Antibody Fv mutants against plethodontid modulating factor

The target is plethodontid modulating factor from Mesorhabditis belari, possibly a single domain of the protein.

Target sequence: MKRIVSLILTFTIASEVLSIQCWYDRNNAESLSDEAEQVDCACGDHCLFTGDNLTPRSIRICGCVITESGEEHLCQHDEQSIHEAGYFKCCQGDLCNTNL

Starting Fv, with heavy (HC) and light (LC) chains each numbered sequentially: VH: QVQLKESGPGILQPSQTLSLTCSFSGFYHFPRFYPISWIRQPSGKGLEWLAHIEIVPILYYNPSLKSRLKISKDTSNNQVFLKITSVDTADTATYYCVQGSGYYWGQGTSVTVSS VL: DIVLTQSPGSLAVSLGQRATISCRASESVGDSGDPYRHWYQQKPGQPPKLLIYRPKDSVSGIPDRFSGSGSRTDFTLTINPVEADDVATYYCQQENTDPWTFGAGTKLEIK

A model of the two together, with the target as the first chain:
């Protein structure tokens, strides 16, 4: 994944103070895959872990991502939910999206 | 309770663009945390998956229709959209929006492409 | 794409009999315990309803007379005993590999 250079300069100063490191992993299990990556998030201060109770498919990603339309805030505060169709956890702290 | 509701034009003519909207309500914002799929069913026939969109806007399309499909979402309004360009009578069907695992289905919206 | 072949295309059974519907995948859709195979019931004028989301697990509120079995490329839906309310079309689905695909359906009727 390529990072935007202009954002890197601005966020490098913020990253030394506020940037969060999260797991990036899309797999067919609740546990981390061998291909999981540790990524420095370009925005936000949360990590996300979400999954399906009907399949073992899960996604770990930064709680904020940069898209063509700007920042996409998937997480805004600490919270977690488990229900019939799936679960999610928004959390703070480096690599906090390792487990529920 | 989570509810999905499709809306669309009902009837349109060949060569037009079909625009569909899926609106969500309930405690959970499913477009934010779960894949959303569009599936269609011609009257008296089987189910055909069209597209799905992930929580990050990674887009997946049925390869046979990919050149005509565009899926997108607006998470702030809890909506997912599907466009099908250059419709013909073969696109006549009931269109469903579906939570990715199939636990929640909308009631469907009927679309007829009439000559 | 993984092709799902359902058999039979239609099935007529008497009330109280056992109905068995088969689904064969063109590629493995997981082994025992892998929950990527689903069964749906669809009644006329209604959206599909999830019945079974892995070989032996049913959705909450689905009667025990619906059960799933099988693994890898072959899986089945069993309805025992068949009741009048079961008149519907049944679809298998796989979520193991994108794109997600459906069988062509099996129409269940009462003799």
């Amino acid at each position: 994944m390529k990072r935007i250079v202009s954002l890197i300069l601005t966020f490098t100063i913020a990253s030394e103070v506020l940037s969060i490191q999260c797991w990036y992993d899309r797999n067919n299990a609740e546990s981390l895959s061998d291909e999981a990556e540790q990524v420095d998030c370009a925005c936000g201060d949360h990590c996300l872990f979400t999954g399906d109770n009907l399949t073992p498919r899960s996604i770990r990603i930064c709680g904020c991502v940069i898209t063509e339309s700007g920042e996409e805030h998937l997480c805004q505060h600490d919270e977690q939910s488990i229900h019939e169709a799936g679960y999610f956890k928004c959390c703070q702290g480096d690599l906090c999206n390792t487990n529920l | 309770q989570v509810q999905l509701k499709e809306s669309g034009p009902g009837i349109l003519q060949p060569s037009q663009t079909l625009s569909l909207t899926c609106s969500f309500s309930g405690f959970y914002h499913f477009p934010r945390f779960y894949p959303i799929s569009w599936i269609r069913q011609p009257s008296g026939k089987g189910l055909e998956w069209l597209a799905h969109i992930e929580i990050v806007p990674i887009l997946y399309y049925n390869p046979s229709l990919k050149s005509r499909l565009k899926i997108s979402k607006d998470t702030s309004n809890n909506q997912v959209f599907l466009k099908i360009t250059s419709v013909d009578t073969a696109d006549t069907a009931t269109y469903y929006c579906v939570q990715g695992s199939g636990y929640y289905w909308g009631q469907g919206t009927s679309v007829t492409v009439s000559s | 794409d993984i092709v799902l072949t359902q058999s039979p295309g239609s099935l007529a059974v008497s009330l109280g009999q056992r109905a068995t519907i088969s689904c064969r995948a063109s590629e493995s859709v997981g082994d025992s315990g892998d929950p990527y195979r689903h069964w749906y019931q669809q009644k006329p004028g209604q959206p599909p309803k999830l019945l079974i989301y892995r070989p032996k697990d049913s959705v909450s509120g689905i009667p025990d007379r619906f059960s799933g079995s099988g693994s890898r490329t072959d899986f089945t839906l069993t309805i025992n005993p068949v009741e009048a309310d079961d008149v519907a079309t049944y679809y298998c689905q796989q979520e193991n590999t994108d794109p997600w695909t459906f069988g062509a359906g099996t129409k269940l009727e009462i003799k």

Every structure and every effect on binding described here comes from computation, not from experiment.

Compared with the starting design, aspartate in place of HC Ile58 is computed to be positive for binding. The isoleucine, in CDR-H2, only grazes target Arg26, whereas aspartate forms a salt bridge with it. A carboxylate is a natural partner for arginine, which probably explains the gain. This mutant becomes the baseline, the design that the next mutation is made on and compared with.

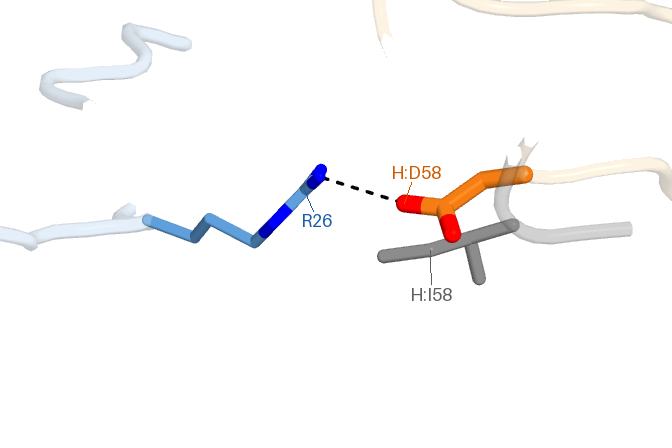
Aspartate (orange) in place of HC Ile58 (gray), with target Arg26 (blue). Throughout, dashed lines are the polar contacts of just the one model drawn; the discussion ignores those that don't recur across predictions.

Introducing leucine in place of LC Tyr53 lowers predicted affinity. This framework tyrosine rests against target Leu54, and leucine keeps that contact while adding target Asn53. Elsewhere, HC Glu54 trades target Arg26 for Arg57, and LC Tyr36 loses target Asn28 and Arg57. The cost may lie in that rearrangement or in the missing ring. The tyrosine stays.

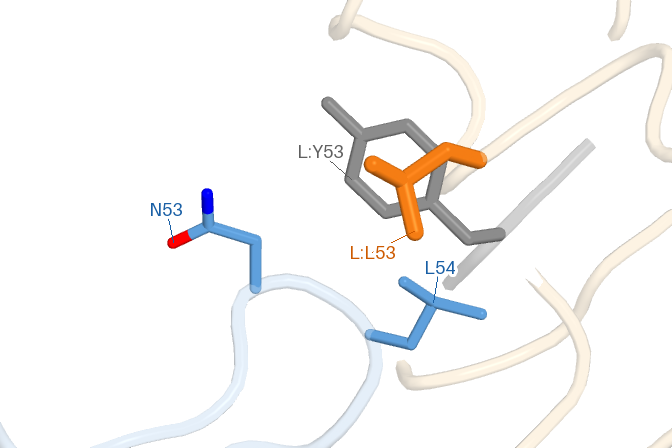
Leucine in place of LC Tyr53, with target Asn53 and Leu54.

Isoleucine in place of LC Ser60 is a probable impairment to binding. Neither side chain at this CDR-L2 position holds a lasting contact with the target, but the pose shifts. Despite some new contacts, HC Ser101 loses target Leu54 and HC Tyr103 loses target Glu84. The harm therefore looks indirect, and the serine is kept.

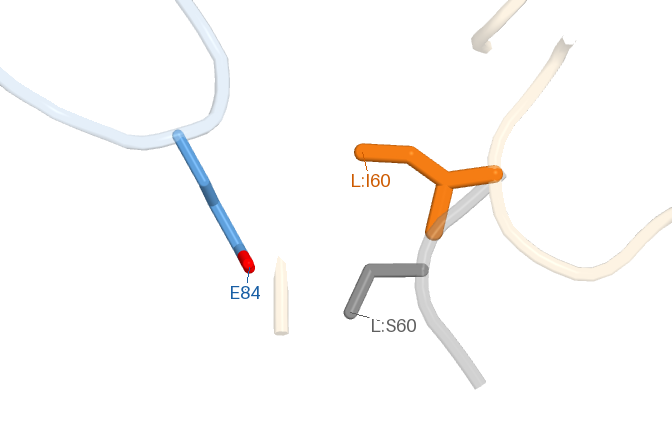
Isoleucine in place of LC Ser60, with target Glu84.

Against the baseline, tryptophan in place of HC Glu54 is computed to favor binding. The CDR-H2 glutamate has a salt bridge to target Arg26, while the indole spreads over target Thr50, Gly51, Arg57 and Ile59. The salt bridge from LC Glu95 to target Arg57 also goes. Burying a broad ring seems to outweigh these losses, perhaps because HC Asp58 already supplies a charge for target Arg26. The tryptophan joins the baseline.

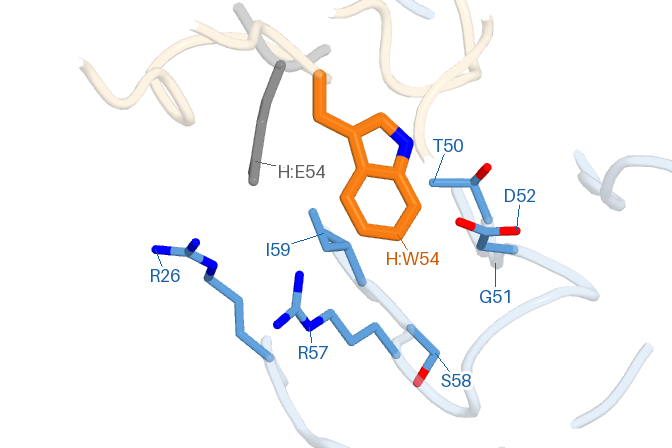
Tryptophan in place of HC Glu54, with target Arg26, Thr50, Gly51, Arg57 and Ile59 among the residues shown.

Introducing tyrosine in place of HC Phe33 and phenylalanine in place of HC Tyr103 leaves predicted affinity about the same. In CDR-H1, the new tyrosine still lies against target Leu48, Phe88 and Cys90, and adds hydrogen bonds to target Glu79 and the Leu74 backbone. In CDR-H3, phenylalanine keeps target Leu54, Glu84 and Ala85 but cannot hydrogen-bond to Glu84. The effects could cancel, or both could be small. Neither mutation is kept.

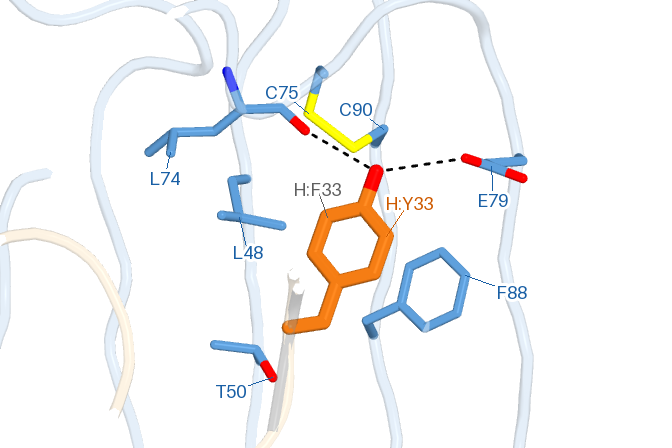
Tyrosine in place of HC Phe33, with target Leu48, Thr50, Leu74, Cys75, Glu79, Phe88 and Cys90.

Serine in place of HC Gly102 probably impairs binding. Both residues merely brush target Leu54, and the only new contact is between HC Tyr60 and target Arg57, so contacts do not explain the result. CDR-H3 may need a backbone shape that glycine adopts more easily than other residues. The glycine stays.

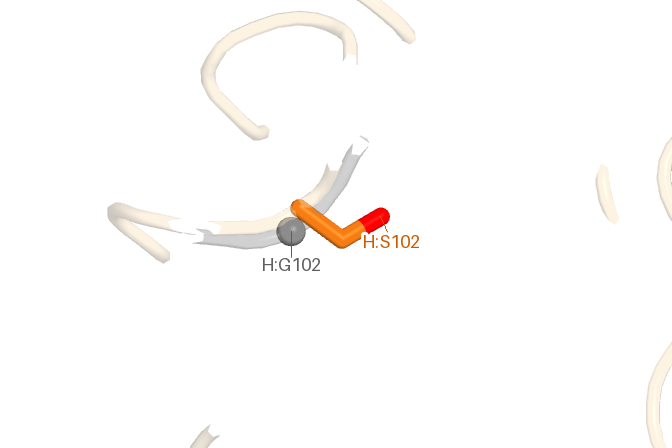
Serine in place of HC Gly102, with no target residue near enough to show.

Glutamine in place of HC Val56, together with phenylalanine in place of HC Tyr60, is computed to be flat for binding. The CDR-H2 valine lightly touches target Ile61, Thr67 and Glu72, while the glutamine hydrogen-bonds through its backbone to target Arg26. Neither ring at HC position 60 engages the target consistently in this comparison. LC Glu95 regains its salt bridge, but HC Ile55 loses target Ile59 and HC His29 loses target Phe88. The exchange looks even, and the baseline stands.

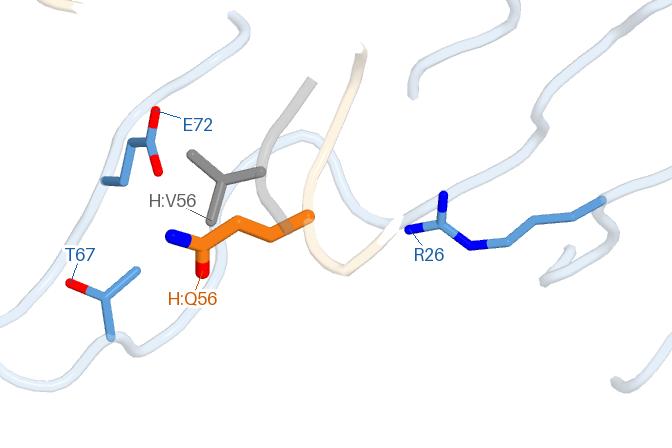
Glutamine in place of HC Val56, with target Arg26, Thr67 and Glu72.

Introducing glycine in place of LC Glu95 keeps predicted affinity roughly level. The CDR-L3 glutamate leans on target Thr55, whereas glycine only skims target Leu54, Thr55 and Pro56. LC Ser60 picks up hydrogen bonds to target Glu84, and HC Trp54 loses target Thr50. The glutamate side chain appears to contribute little in this baseline, but removing it gains nothing, so it remains.

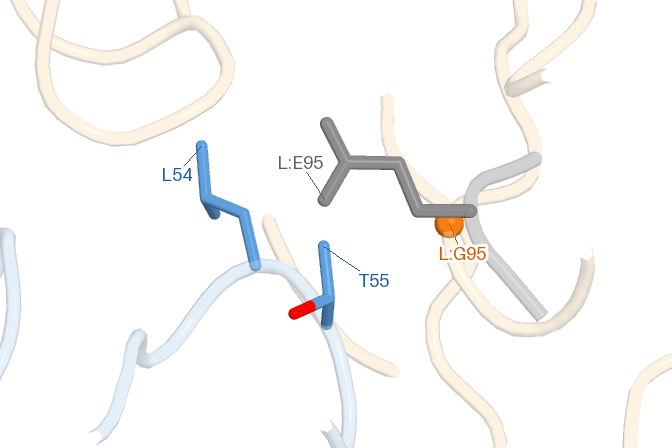
Glycine in place of LC Glu95, with target Leu54 and Thr55 and the earlier binder overlaid on the new pose.

Tyrosine in place of HC Phe33, this time alone, is a probable wash for binding. The ring keeps target Leu48, Phe88 and Cys90, and the backbone keeps its hydrogen bond to target Thr50. Nonpolar contact with target Leu74 gives way to a hydrogen bond with its backbone. The site seems to accept either ring, which suggests that the earlier phenylalanine at HC position 103 is also close to neutral. The baseline is unchanged.

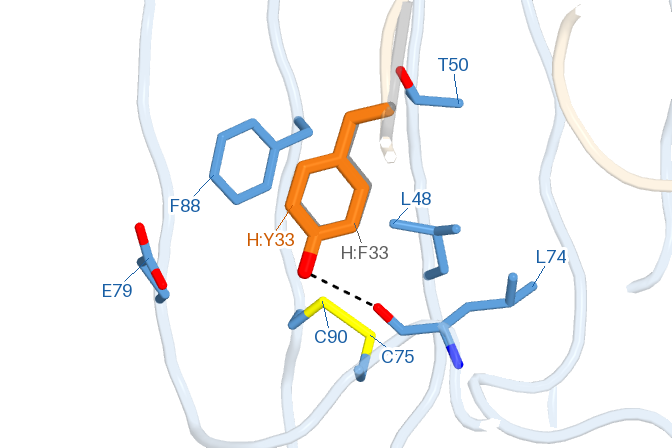
Tyrosine in place of HC Phe33 as a single mutation, with target Leu48, Thr50, Leu74, Glu79, Phe88 and Cys90 among the residues shown.

Relative to the baseline, histidine in place of HC Tyr103 is computed to be negative for binding. Histidine meets the same target residues, Leu54, Glu84 and Ala85, though its hydrogen bond goes to the backbone of Glu84 instead of the side chain. Since phenylalanine seems tolerated with no such bond, the likelier problem is that the more polar imidazole suits the leucine and alanine poorly. The mutation is dropped.

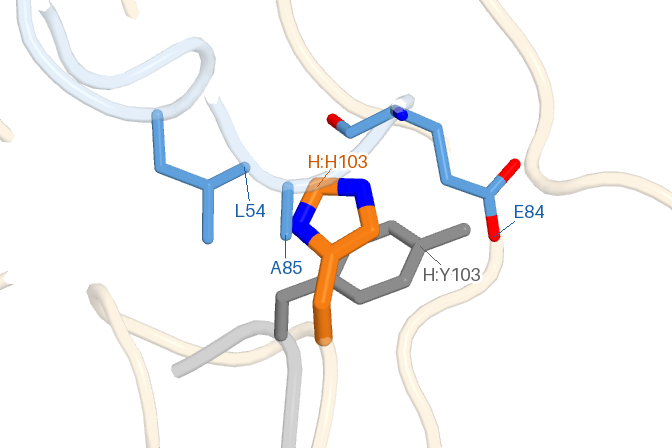
Histidine in place of HC Tyr103, with target Leu54, Glu84 and Ala85.

Introducing glutamate in place of HC Arg32 and histidine in place of HC Gly102 sharply lowers predicted affinity. The CDR-H1 arginine sits loosely by target His73, Leu74, Gln76 and Glu79, and its replacement puts a negative charge near target Glu72. The histidine finds no stable partner, and HC Tyr104 loses target His83. Charge repulsion and a disturbed CDR-H3 are both plausible, but this mutant cannot separate them. Neither mutation is carried forward.

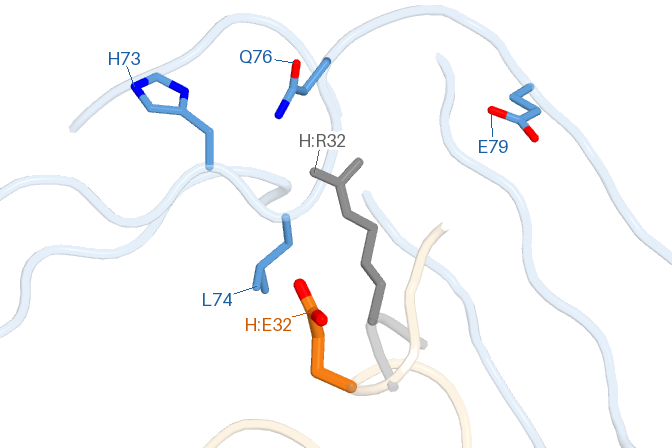
Glutamate in place of HC Arg32, with target His73, Leu74, Gln76 and Glu79.

Glutamate in place of HC Gly102 is a probable impairment to binding, and a large one. The glutamate makes no lasting contact of its own. HC Ser101 loses target Leu54, HC Tyr34 loses target Tyr87, and HC Ile55 moves from target Ile59 to Leu74. As with serine, a side chain here may distort the loop, with effects that now reach across the interface. The glycine is retained.

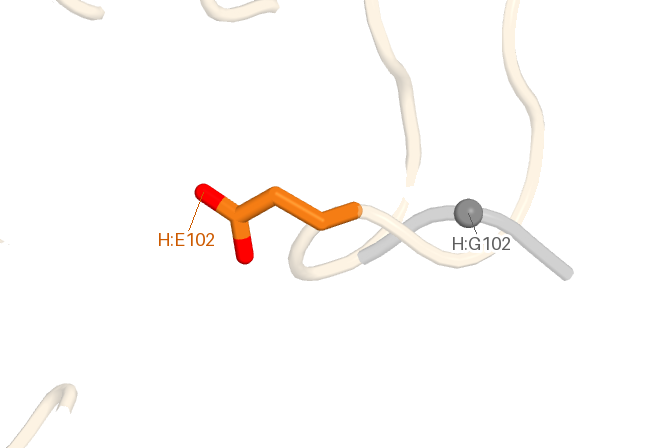
Glutamate in place of HC Gly102, with no target residue near enough to show.

Glutamine in place of HC Arg32, combined with proline in place of LC Tyr36, is computed to weaken binding. Of the arginine's loose contacts, glutamine keeps only target Leu74. In CDR-L1, proline meets target Thr55 and Pro56 just as the tyrosine does, and CDR-H2 gains some contacts. These changes give no clear cause, although losing a positive charge near target glutamates or a large aromatic surface could each matter. The baseline holds.

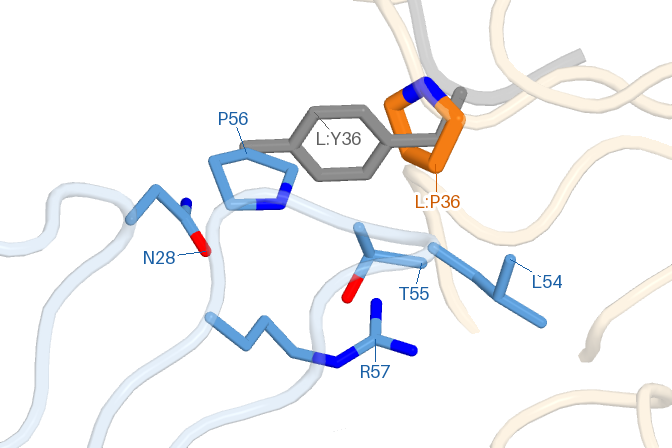
Proline in place of LC Tyr36, with target Asn28, Leu54, Thr55, Pro56 and Arg57.

Introducing serine in place of HC Phe30 and tyrosine in place of HC Gly102 reduces predicted affinity. The CDR-H1 phenylalanine has only glancing contact with target His83 and Ala85, and the glycine with target Leu54. Neither replacement settles against the target. The result fits a preference for glycine at HC position 102, but removing the phenylalanine may contribute too. Both mutations are discarded.

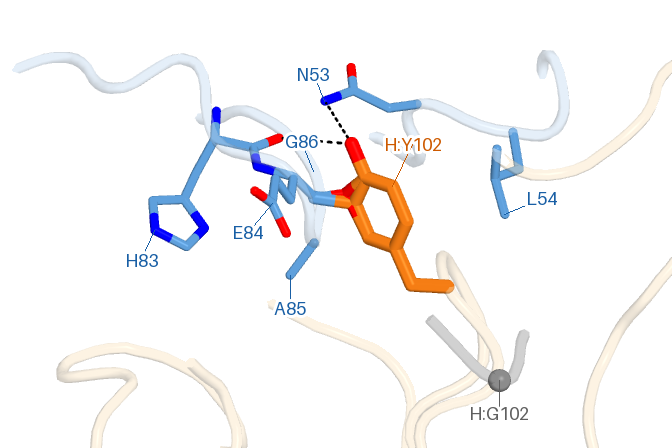
Tyrosine in place of HC Gly102, with target Asn53, Leu54, His83, Glu84, Ala85 and Gly86.

Leucine in place of HC Ile55, with valine in place of HC Pro57, is a probable improvement in binding. The isoleucine contacts target Ile59 and Ile61, while leucine keeps Ile59 and reaches target Leu48 and Thr50. The proline has no consistent contact, but valine lies against target Arg26 and Ile59. HC Trp54 also adds target Ser58. CDR-H2 appears to cover this largely nonpolar strand surface more fully, though neither mutation can be credited alone. Both enter the baseline.

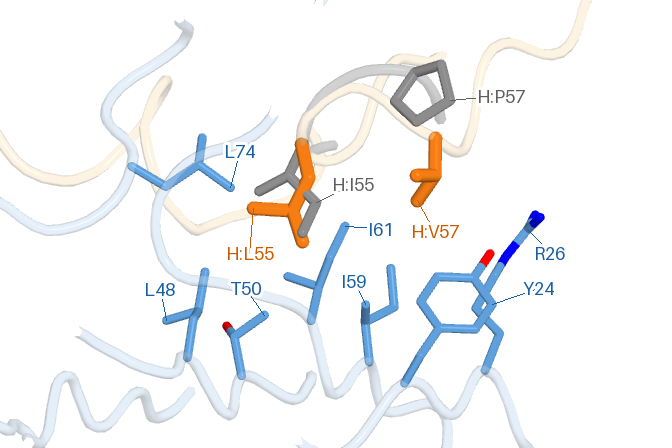
Leucine in place of HC Ile55 and valine in place of HC Pro57, with target Tyr24, Arg26, Leu48, Thr50, Ile59, Ile61 and Leu74.

Against this baseline, arginine in place of HC Leu55 with tryptophan in place of LC Tyr53 is computed to be strongly negative for binding. Arginine gives up the leucine's hold on target Leu48, Thr50 and Ile59, and HC Val57 also loses target Ile59. The tryptophan keeps target Leu54 and adds Asn53, and new hydrogen bonds to the target backbone form elsewhere. A charge on a nonpolar patch is the likelier cause, although the tryptophan is not tested alone. Neither is adopted.

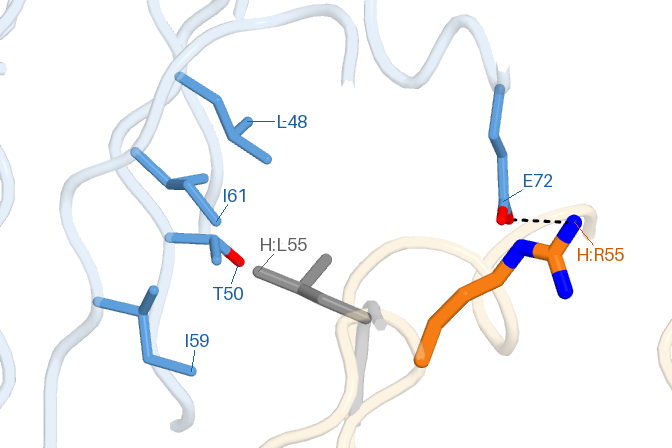
Arginine in place of HC Leu55, with target Leu48, Thr50, Ile59, Ile61 and Glu72.

Introducing valine in place of HC Tyr103 roughly preserves predicted affinity. Valine still contacts target Leu54, Glu84 and Ala85, and HC Tyr104 takes over the hydrogen bond to Glu84. HC Phe27 and HC Gln99 gain target His83 and Ala85 respectively, while HC Val57 loses target Ile59. Taken with phenylalanine and histidine, this suggests that nonpolar contact matters more here than a ring. The baseline keeps its tyrosine.

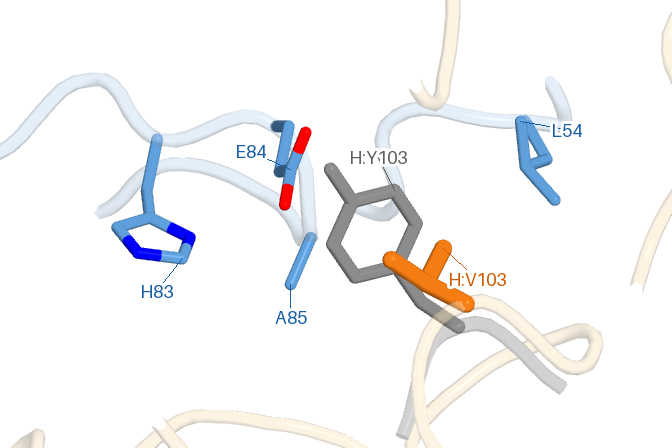
Valine in place of HC Tyr103, with target Leu54, His83, Glu84 and Ala85.

Asparagine in place of HC Phe33, with glycine in place of HC Tyr60, probably impairs binding. The phenylalanine nestles among target Leu48, Leu74, Phe88 and Cys90, whereas the small, polar asparagine only skirts the site and lacks the backbone hydrogen bond to target Thr50. Glycine removes the hydrogen bond that the tyrosine makes to target Arg26 in this baseline. HC Leu55 and HC Val57 lose contacts as well. Either mutation could be responsible, and neither is kept.

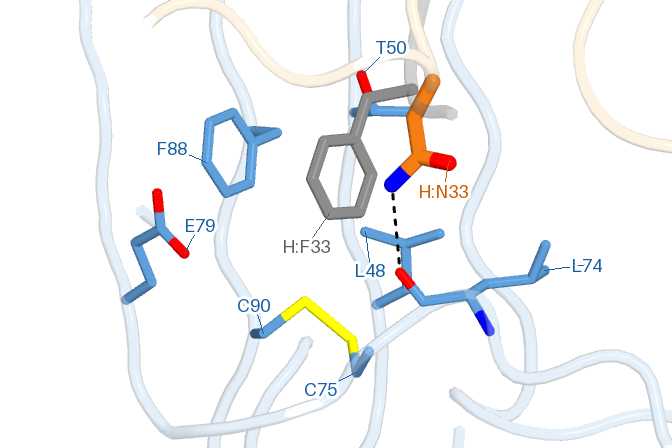
Asparagine in place of HC Phe33, with target Leu48, Thr50, Leu74, Cys75, Glu79, Phe88 and Cys90.

The best design overall carries HC Trp54, Leu55, Val57 and Asp58, all in CDR-H2. It is predicted to bind far better than the starting Fv, and its interface is modelled with confidence.

Final sequence: VH: QVQLKESGPGILQPSQTLSLTCSFSGFYHFPRFYPISWIRQPSGKGLEWLAHIWLVVDLYYNPSLKSRLKISKDTSNNQVFLKITSVDTADTATYYCVQGSGYYWGQGTSVTVSS VL: DIVLTQSPGSLAVSLGQRATISCRASESVGDSGDPYRHWYQQKPGQPPKLLIYRPKDSVSGIPDRFSGSGSRTDFTLTINPVEADDVATYYCQQENTDPWTFGAGTKLEIK

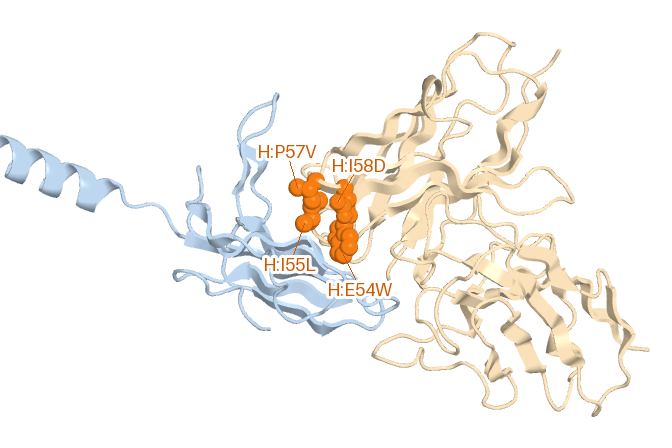
The whole final complex, with the target in pale blue, the binder in pale orange and the side chains that differ from the start as orange spheres.

The predictions favor a binder that covers the target's strands with nonpolar side chains and offers an acid to target Arg26. In CDR-H2, that means a broad ring at HC 54 over target Thr50, Gly51 and Arg57 through Ile59, aliphatic residues at HC 55 and 57 around target Ile59, and aspartate at HC 58. Phenylalanine or tyrosine suits HC 33, against target Leu48, Phe88 and Cys90. HC 103 appears to need nonpolar surface for target Leu54 and Ala85, which tyrosine, valine and probably phenylalanine supply. The light chain's tyrosines are best kept, with LC Tyr53 on target Leu54 and LC Tyr36 along target Thr55 through Arg57.

The predictions argue against replacing HC Gly102, putting histidine at HC 103, or using leucine at LC 53 or isoleucine at LC 60. Less certainly, because the evidence comes from paired mutations, they also disfavor a charge at HC 55, a small polar residue at HC 33, and an acid at HC 32 near target Glu72. Extra hydrogen bonds alone bring no reliable predicted gain, especially when they come at the expense of nonpolar contact.